# Designing a minibinder against a DUF2947 protein

The target is a DUF2947 domain-containing protein from Weeksellaceae, and the sequence used may represent just one domain of it.

Target sequence: MSNTIIKKTFYSEYFDEKIENIYLLDEDEASKLWSDKIDKSSNNFYKINDDNPIIYNSKNIGDWRNYYDSNNILGLQKFLKSILNWEKEELVFFCINKNTIITTLYHVFLENIFNFLELYDDCPILISHEKLECIYFTPLGNTFYSSYKI

The starting design was a helical minibinder of 78 residues: MSLKELHELQKKAYKIMKSLKKSITKNFPYEDFIKNQKEIFLAAFLYLKENYKEFSDEDIRRMIHFVFQSIRQDHRQQ

Co-folded model of the target and the binder:
């Protein structure tokens, strides 16, 4: 099973036609990743229990909608970089739900962050391949940071 | 507001948005939705403000904007 380049999926409308480095995970791989990295018993953010560190270890770090609604992409990029210590070539996953996960490099995500947030559904969770931490973006504009490290 | 209360508010907002989306798409064919977006927005705003006091005016506007965006996205994917 292989990942599909985003421009060959029904998400192609959300990204520049020339974009190449963005992939939709196969559903079986997405389900496994969600179960392994996010939650074994849920299929979207809203069903994650309070006993999961993604929820109980989270903190509200600011408002992402203020940047998005004012078209301030550089502000949002700087905001996230001030929180996350991720390498620009680090593989990241934009986890919309258990069946729908988009993968790319961290710098590609940041460069296209408004495009990712435009396809907003189910409170997406951004995770890293390497790190035990995440950022999630709620519909009311809260940006939550959580670390799985104890 | 506690972390638990804040997360429950997000869950409540999600449920309201799903219900609102369903109601609008049931009552308005897409062309009517597009023609009447301003009026539908105002009606939705007043309804949510009267029925859900826990949300600020800005929260309500953000919820309705997401619902409208979601309706347009579904149509584009047809």
């Amino acid at each position: 099973m292989s990942n599909t380049i985003i421009k060959k999926t029904f998400y192609s409308e959300y990204f520049d036609e020339k974009i190449e480095n963005i992939y939709l995970l196969d559903e079986d791989e997405a389900s496994k990743l969600w179960s392994d990295k996010i939650d074994k018993s849920s299929n979207n953010f809203y069903k994650i229990n309070d006993d999961n560190p993604i929820i109980y270890n989270s903190k509200n770090i600011g408002d992402w909608r203020n940047y998005y609604d004012s078209n301030n992409i550089l502000g949002l990029q700087k905001f996230l970089k001030s929180i996350l210590n991720w390498e620009k070539e680090e593989l990241v996953f934009f986890c919309i739900n258990k069946n729908t996960i988009i993968t790319t490099l961290y710098h590609v995500f940041l460069e296209n962050i408004f495009n990712f947030l435009e396809l907003y559904d189910d409170c997406p969770i951004l995770i890293s391949h390497e790190k035990l931490e995440c950022i999630y973006f709620t519909p009311l504009g809260n940006t939550f940071y959580s670390s799985y490290k104890i | 507001m506690s972390l638990k209360e804040l997360h429950e508010l997000q869950k409540k907002a999600y449920k309201i948005m799903k219900s609102l989306k369903k109601s609008i798409t049931k009552n308005f064919p897409y062309e009517d939705f597009i023609k009447n977006q301003k009026e539908i927005f105002l009606a939705a705003f007043l309804y949510l403000k009267e029925n859900y006091k826990e949300f600020s005016d800005e929260d309500i506007r953000r919820m309705i904007h997401f619902v409208f965006q979601s309706i347009r996205q579904d149509h584009r994917q047809q």

The site combined a strand surface (target S58, N60, Y136, T138, N142 and F144), a loop carrying P139 and L140, an acidic stretch from E118 to D122, and a polar patch of D63, R65, N66 and D69. The binder met it mainly with helices 1 and 3. All structures and binding outcomes here are predictions, with no affinity measurements behind them. Each variant was built on the best design so far, called the reference, and compared with it.

## The polar patch and the strand surface

R62->P/R76->V gave a far worse predicted binder. In helix 3, binder R62 had formed a salt bridge with target D63 and hydrogen bonds to N66 and the L140 backbone, while R76 lay against target E13. The variant could not be placed reliably. Proline cannot make those bonds and tends to break helices, making it the likelier culprit.

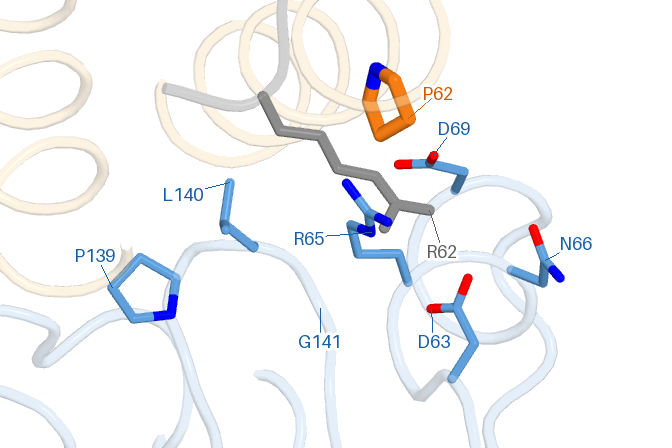
R62->P near target D63, R65, N66 and L140, with the old side chain in gray, the new one in orange and target residues in blue. Throughout, dashed lines are the polar contacts of just the one model drawn; the text follows the consensus of the predictions, so the two can differ.

For Q10->E/S19->K, predicted affinity rose sharply. Binder E10, in helix 1, kept the glutamine's hydrogen bonds to target T138 and N142, and position 19 had no persistent contact with either side chain. Binder H7 gained a hydrogen bond to target S58 and packing against Y136, while binder Q73 lost a backbone hydrogen bond. These shifts did not clearly explain so large a gain. The variant became the reference.

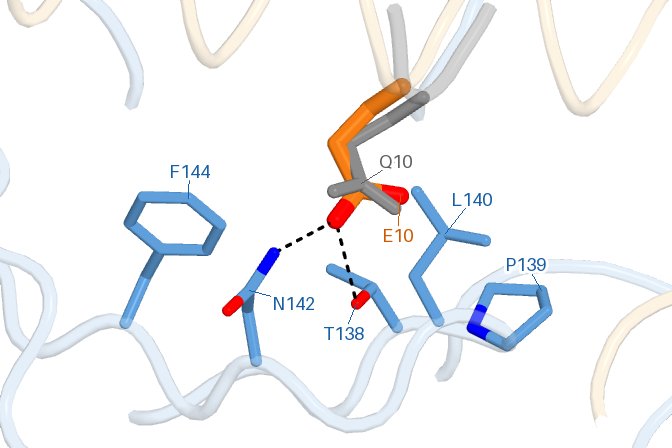
Q10->E beside target T138, L140 and N142.

Relative to that reference, L6->Y/L9->F weakened the modelled interaction. Binder L6 had rested against target N60 and F144, but tyrosine kept only F144. Phenylalanine at position 9 engaged target L140 more fully than leucine had, so extra hydrophobic contact there was evidently not enough to carry the pair.

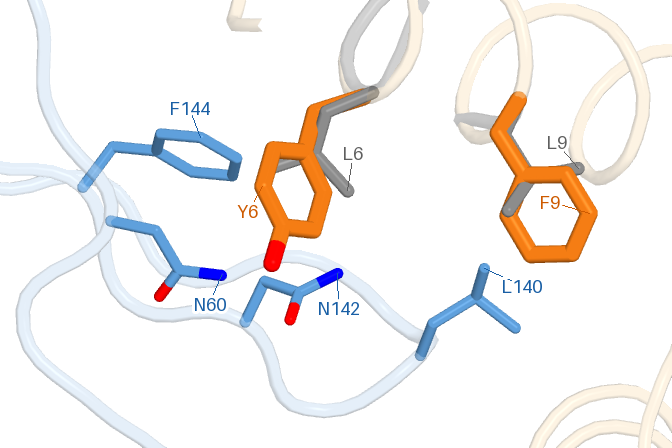
L6->Y/L9->F with target N60, L140 and F144.

The L3->V/L9->K variant was predicted to be a stronger binder. Valine at the start of helix 1 kept contact with target S58 but gave up Y56 and F144. K9 lay against target L140, which leucine had only grazed, and binder Q73 picked up target Y120. Lysine may suit this position because its methylenes can cover a hydrophobic neighbor while its charge stays in water. Both mutations were carried forward.

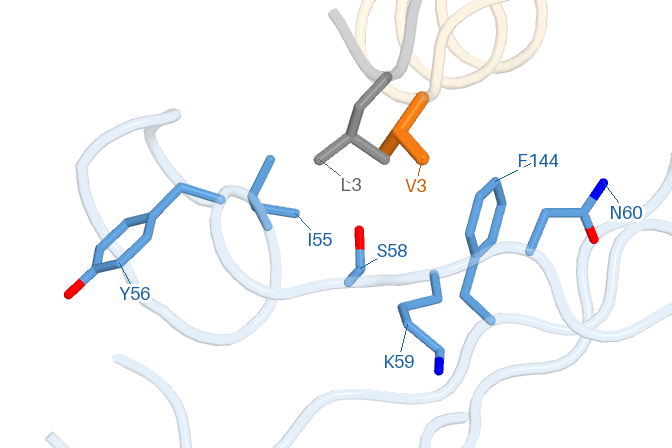
L3->V beside target Y56, S58 and F144.

## Around target P139 and L140

Introducing A13->L/F55->W greatly lowered predicted binding. Binder A13 in helix 1 and F55 in a loop had both touched target L140. Leucine added contact with P139, but tryptophan held no stable contact with the target. The space around L140 may have been too tight for the larger pair.

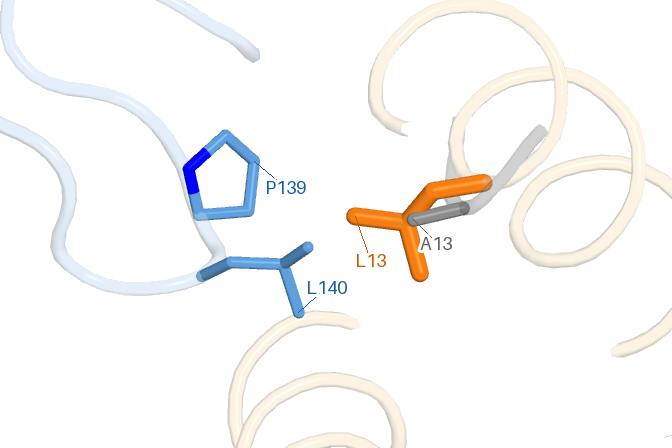
A13->L against target P139 and L140.

With D59->E/R62->K, the modelled interface bound far worse. Binder position 59 still touched target L140. K62 retained the salt bridge to target D63 but lost the one R62 made to D69 in the reference, along with the hydrogen bonds to N66 and the L140 backbone. Binder Q73 also lost interactions with target Y14 and Y120. Positive charge alone seemed insufficient at 62, where arginine's branched guanidinium could serve several partners at once.

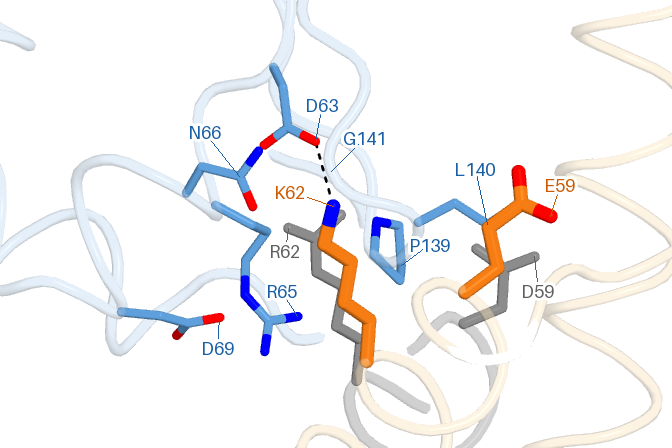
D59->E/R62->K among target D63, N66, D69 and L140.

M17->W/S70->V produced a worse predicted binder. Binder M17 had lain against target P139, and S70 against Y120. Both contacts disappeared, with tryptophan only brushing target Y46 and D121, and valine only brushing D121. The larger side chains apparently fitted these spots less well.

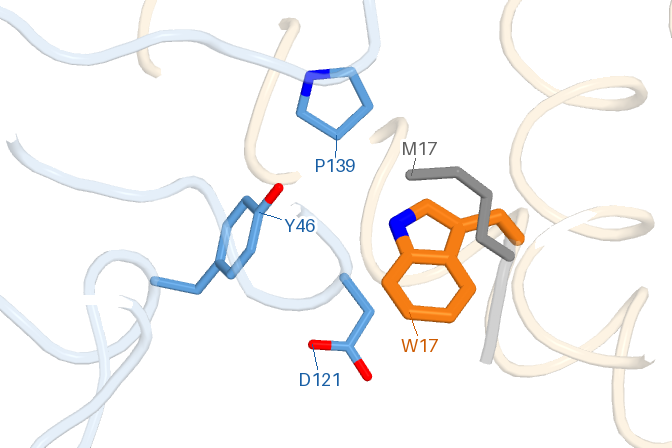
M17->W near target Y46, D121 and P139.

## The aromatic patches and the center of the site

For E10->R/R76->L, computed affinity rose. Binder R10 abandoned the hydrogen bonds to target T138 and N142 and reached across to F45 and C123. L76 traded a salt bridge with target E13 for packing against target Y14, a reasonable partner for leucine. Binder K11 and K15 gained contact with target Y46, and Q69 with Y120, though some contacts of binder H7, F55 and Q73 were lost. Broader packing against aromatic residues may have outweighed the lost polar bonds. This variant became the reference.

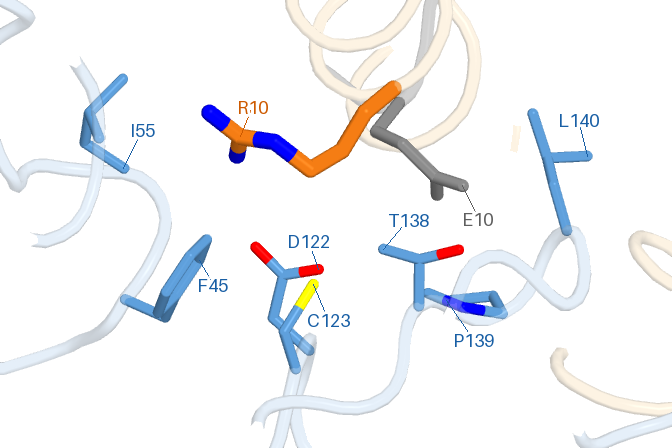
E10->R among target F45, C123, T138 and L140.

V3->R/F66->N made the predicted interaction much weaker. Binder F66, in helix 3, had sat among target Y120, D122 and P139. The binder now docked differently, with N66 against target Y46 and P139, and R3 far from the strand surface, beside target E13, Y14 and E118. Replacing a central aromatic ring with a small amide plausibly undermined the original arrangement, although R3 could also have contributed.

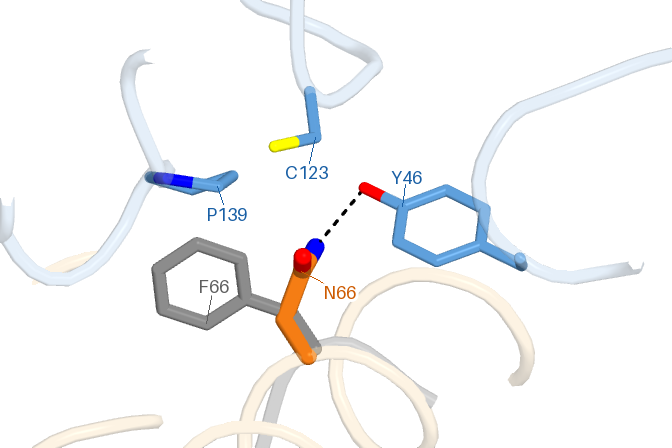
F66->N with target Y46, C123 and P139, the old binder superposed on the new pose.

The H7->L/R10->E variant was a weaker binder than the reference in the prediction. Binder L7 still touched target Y136 and F144 and added F45, but lost I55 and could not make histidine's hydrogen bond to S58. E10 recovered its bonds to target T138 and N142, while binder K11 and K15 let go of target Y46. That contact had arrived with R10 and now left with it, hinting that arginine helped seat helix 1.

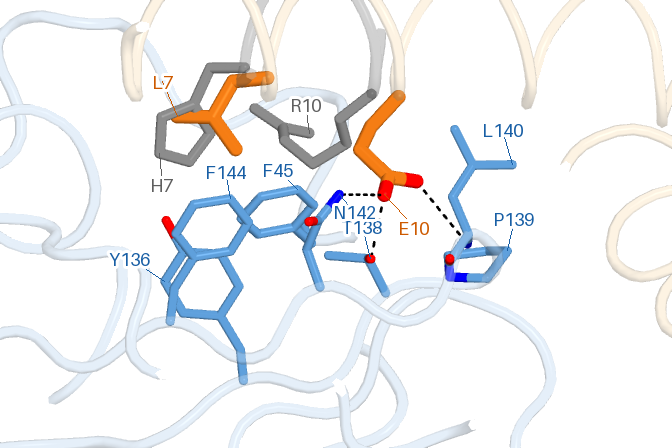
H7->L/R10->E with target F45, Y136, T138, N142 and F144.

Introducing H65->D/F66->M lowered predicted binding sharply. Binder H65 had hydrogen-bonded to target R65, and although aspartate might seem a natural partner for arginine, no dependable complex emerged. As with asparagine at 66, losing the ring against target Y120 and P139 was a plausible cause.

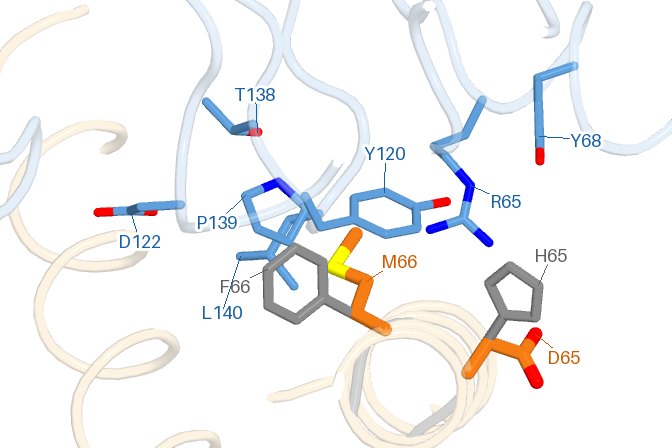
H65->D/F66->M near target R65, Y120, D122 and P139, with the variant superposed on the earlier design's pose.

## The strand surface and the binder's loop

With H7->L/S56->N, the interface was expected to bind far worse. Its geometry was too uncertain to assign new contacts. Binder S56, in the loop, had made no lasting target contact, so suspicion fell on losing H7, which combined ring packing with a hydrogen bond to target S58. An effect on the loop's shape remained possible.

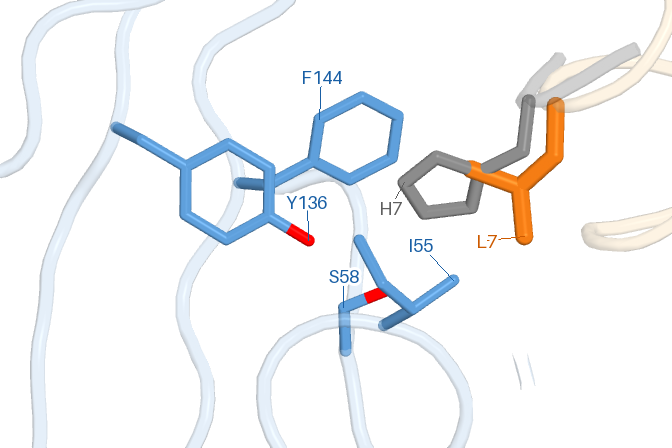
H7->L near target I55, S58, Y136 and F144, with the variant overlaid on the earlier design's pose.

F55->Q/E58->R yielded a far worse predicted binder. Binder F55 had only skimmed target L140, and E58 sat near the like-charged target D69, so arginine looked electrostatically attractive. Yet the variant found no well-defined binding mode. The old contacts did not explain this, though F55 may have supported the binder's own fold.

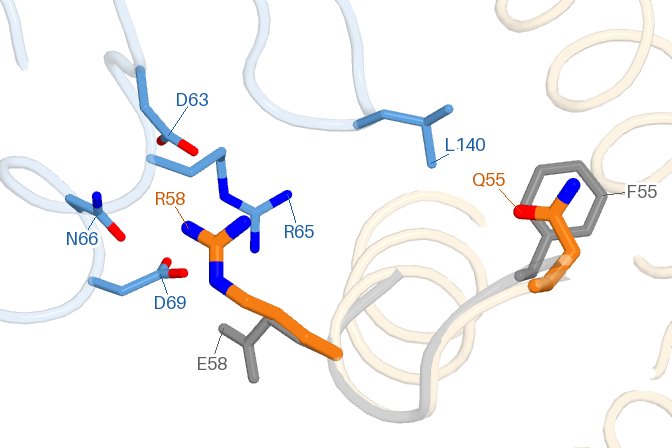
F55->Q/E58->R near target R65, D69 and L140, with the variant superposed on the earlier design's pose.

For H7->L/Q73->A, predicted affinity fell steeply. Binder Q73 had hydrogen-bonded to target Y14 and the Y120 backbone, at the opposite end of the site from H7. The binder reoriented, putting L7 against target Y14 and A73 by target N60, N142 and F144. Removing hydrogen bonds at both ends may have cost it its preferred direction.

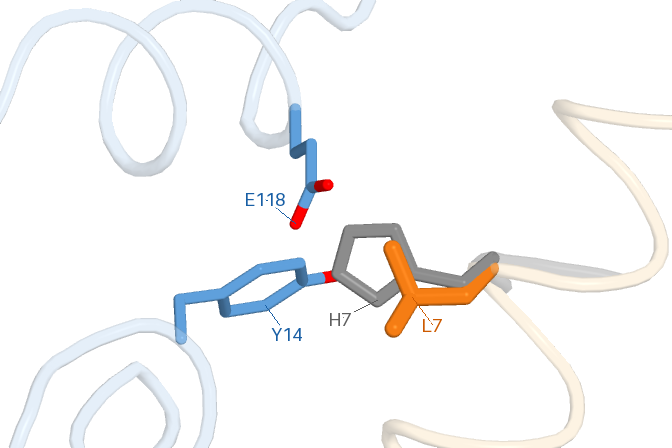
H7->L with target Y14 and E118, the old binder overlaid on the new pose.

## The L140 loop and the Y46 flank

K9->H/M63->G made the modelled interaction far weaker. Binder K9 and M63 had both contacted target L140, from helices 1 and 3 respectively, and the variant had no trustworthy placement. Glycine probably opened a gap beside L140 and may also have loosened helix 3.

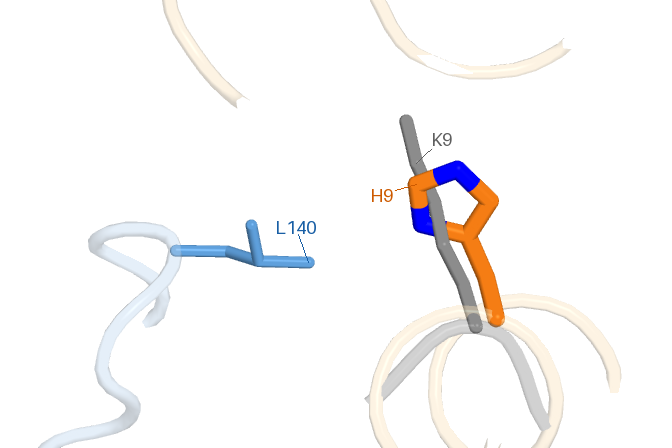
K9->H beside target L140, with the variant superposed on the earlier design's pose.

The A13->K/M63->L variant was predicted to be a much weaker binder. Both binder positions lost target L140 as the binding mode changed. K13 formed a salt bridge with target D121 instead, and L63 had no consistent partner. Together with the leucine tried at 13, this suggested little room for anything beyond alanine, though neither change was isolated.

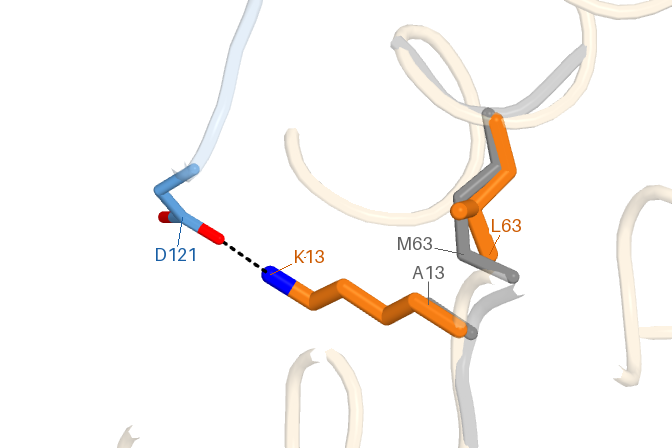
A13->K/M63->L with target D121, the old binder superposed on the new pose.

Introducing K15->A/M17->F greatly reduced predicted binding. Binder K15 had leaned against target Y46, and M17 against P139, but the new complex was too uncertain to interpret. Alanine probably lacked the reach for Y46, and phenylalanine, like tryptophan before it, may have been too rigid to replace methionine.

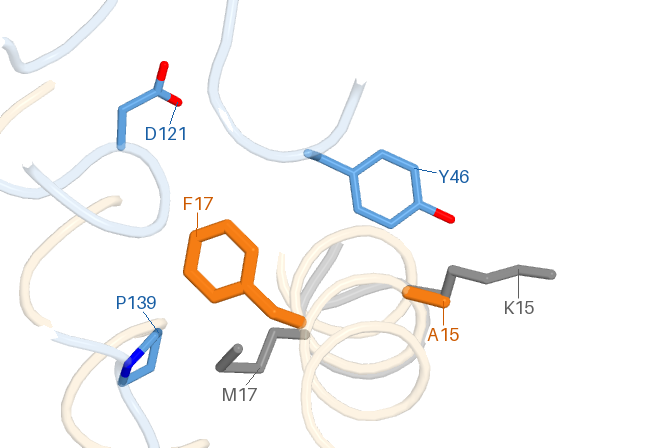
K15->A/M17->F near target Y46, D121 and P139, with the variant overlaid on the earlier design's pose.

With K11->V/D59->I, the computed interface bound far worse. Binder K11 had combined packing against target Y46 with a salt bridge to D50, while D59 bordered L140. No reliable arrangement was found. Valine could not supply the salt bridge, and both new side chains are beta-branched, which may have destabilized their helices.

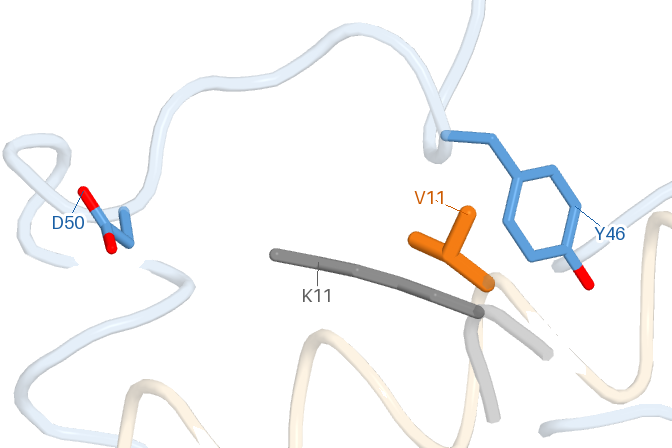
K11->V beside target Y46 and D50.

## What the target wants from a binder

The best design was the E10->R/R76->L variant, which differed from the start by L3->V/L9->K/Q10->R/S19->K/R76->L. It was predicted to bind far better than the start, through a confidently modelled interface.

Final sequence: MSVKELHEKRKKAYKIMKKLKKSITKNFPYEDFIKNQKEIFLAAFLYLKENYKEFSDEDIRRMIHFVFQSIRQDHLQQ

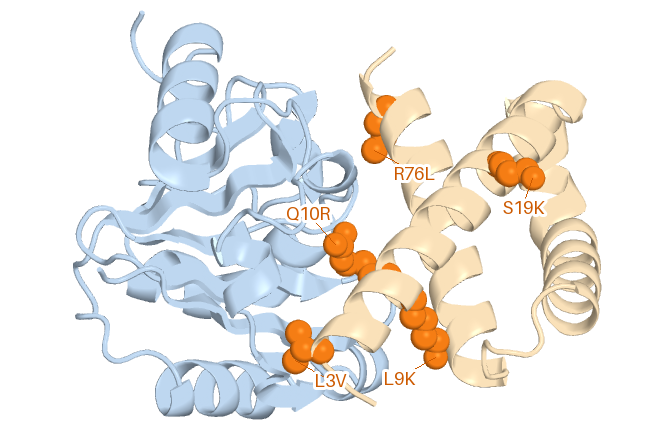
The final complex, with the target in pale blue, the binder in pale orange and side chains that differ from the start as orange spheres.

Because mutations always came in pairs, preferences at single positions remain inferences. The predictions favored a close-fitting collar around target P139 and L140, with a small residue at binder position 13, flexible methionines at 17 and 63, and K9 and D59 alongside. In helix 3, they favored arginine at 62 for the target's polar patch, phenylalanine at 66 against target Y120 and P139, and a hydrogen-bonding glutamine at 73 and leucine at 76 against target Y14.

In helix 1, the preferred designs used L6 and H7 on the strand surface, with histidine providing both packing and a hydrogen bond. Long, basic side chains at binder positions 10, 11 and 15 covered target F45 and Y46, with K11 also reaching D50.

The predictions argued against added bulk at binder positions 13 and 17, proline or glycine in helix 3, loss of the F55 or F66 ring, and hydrophobic replacements for H7 or Q73. Introducing a charge simply because an opposite one lay nearby was no guarantee of better predicted binding.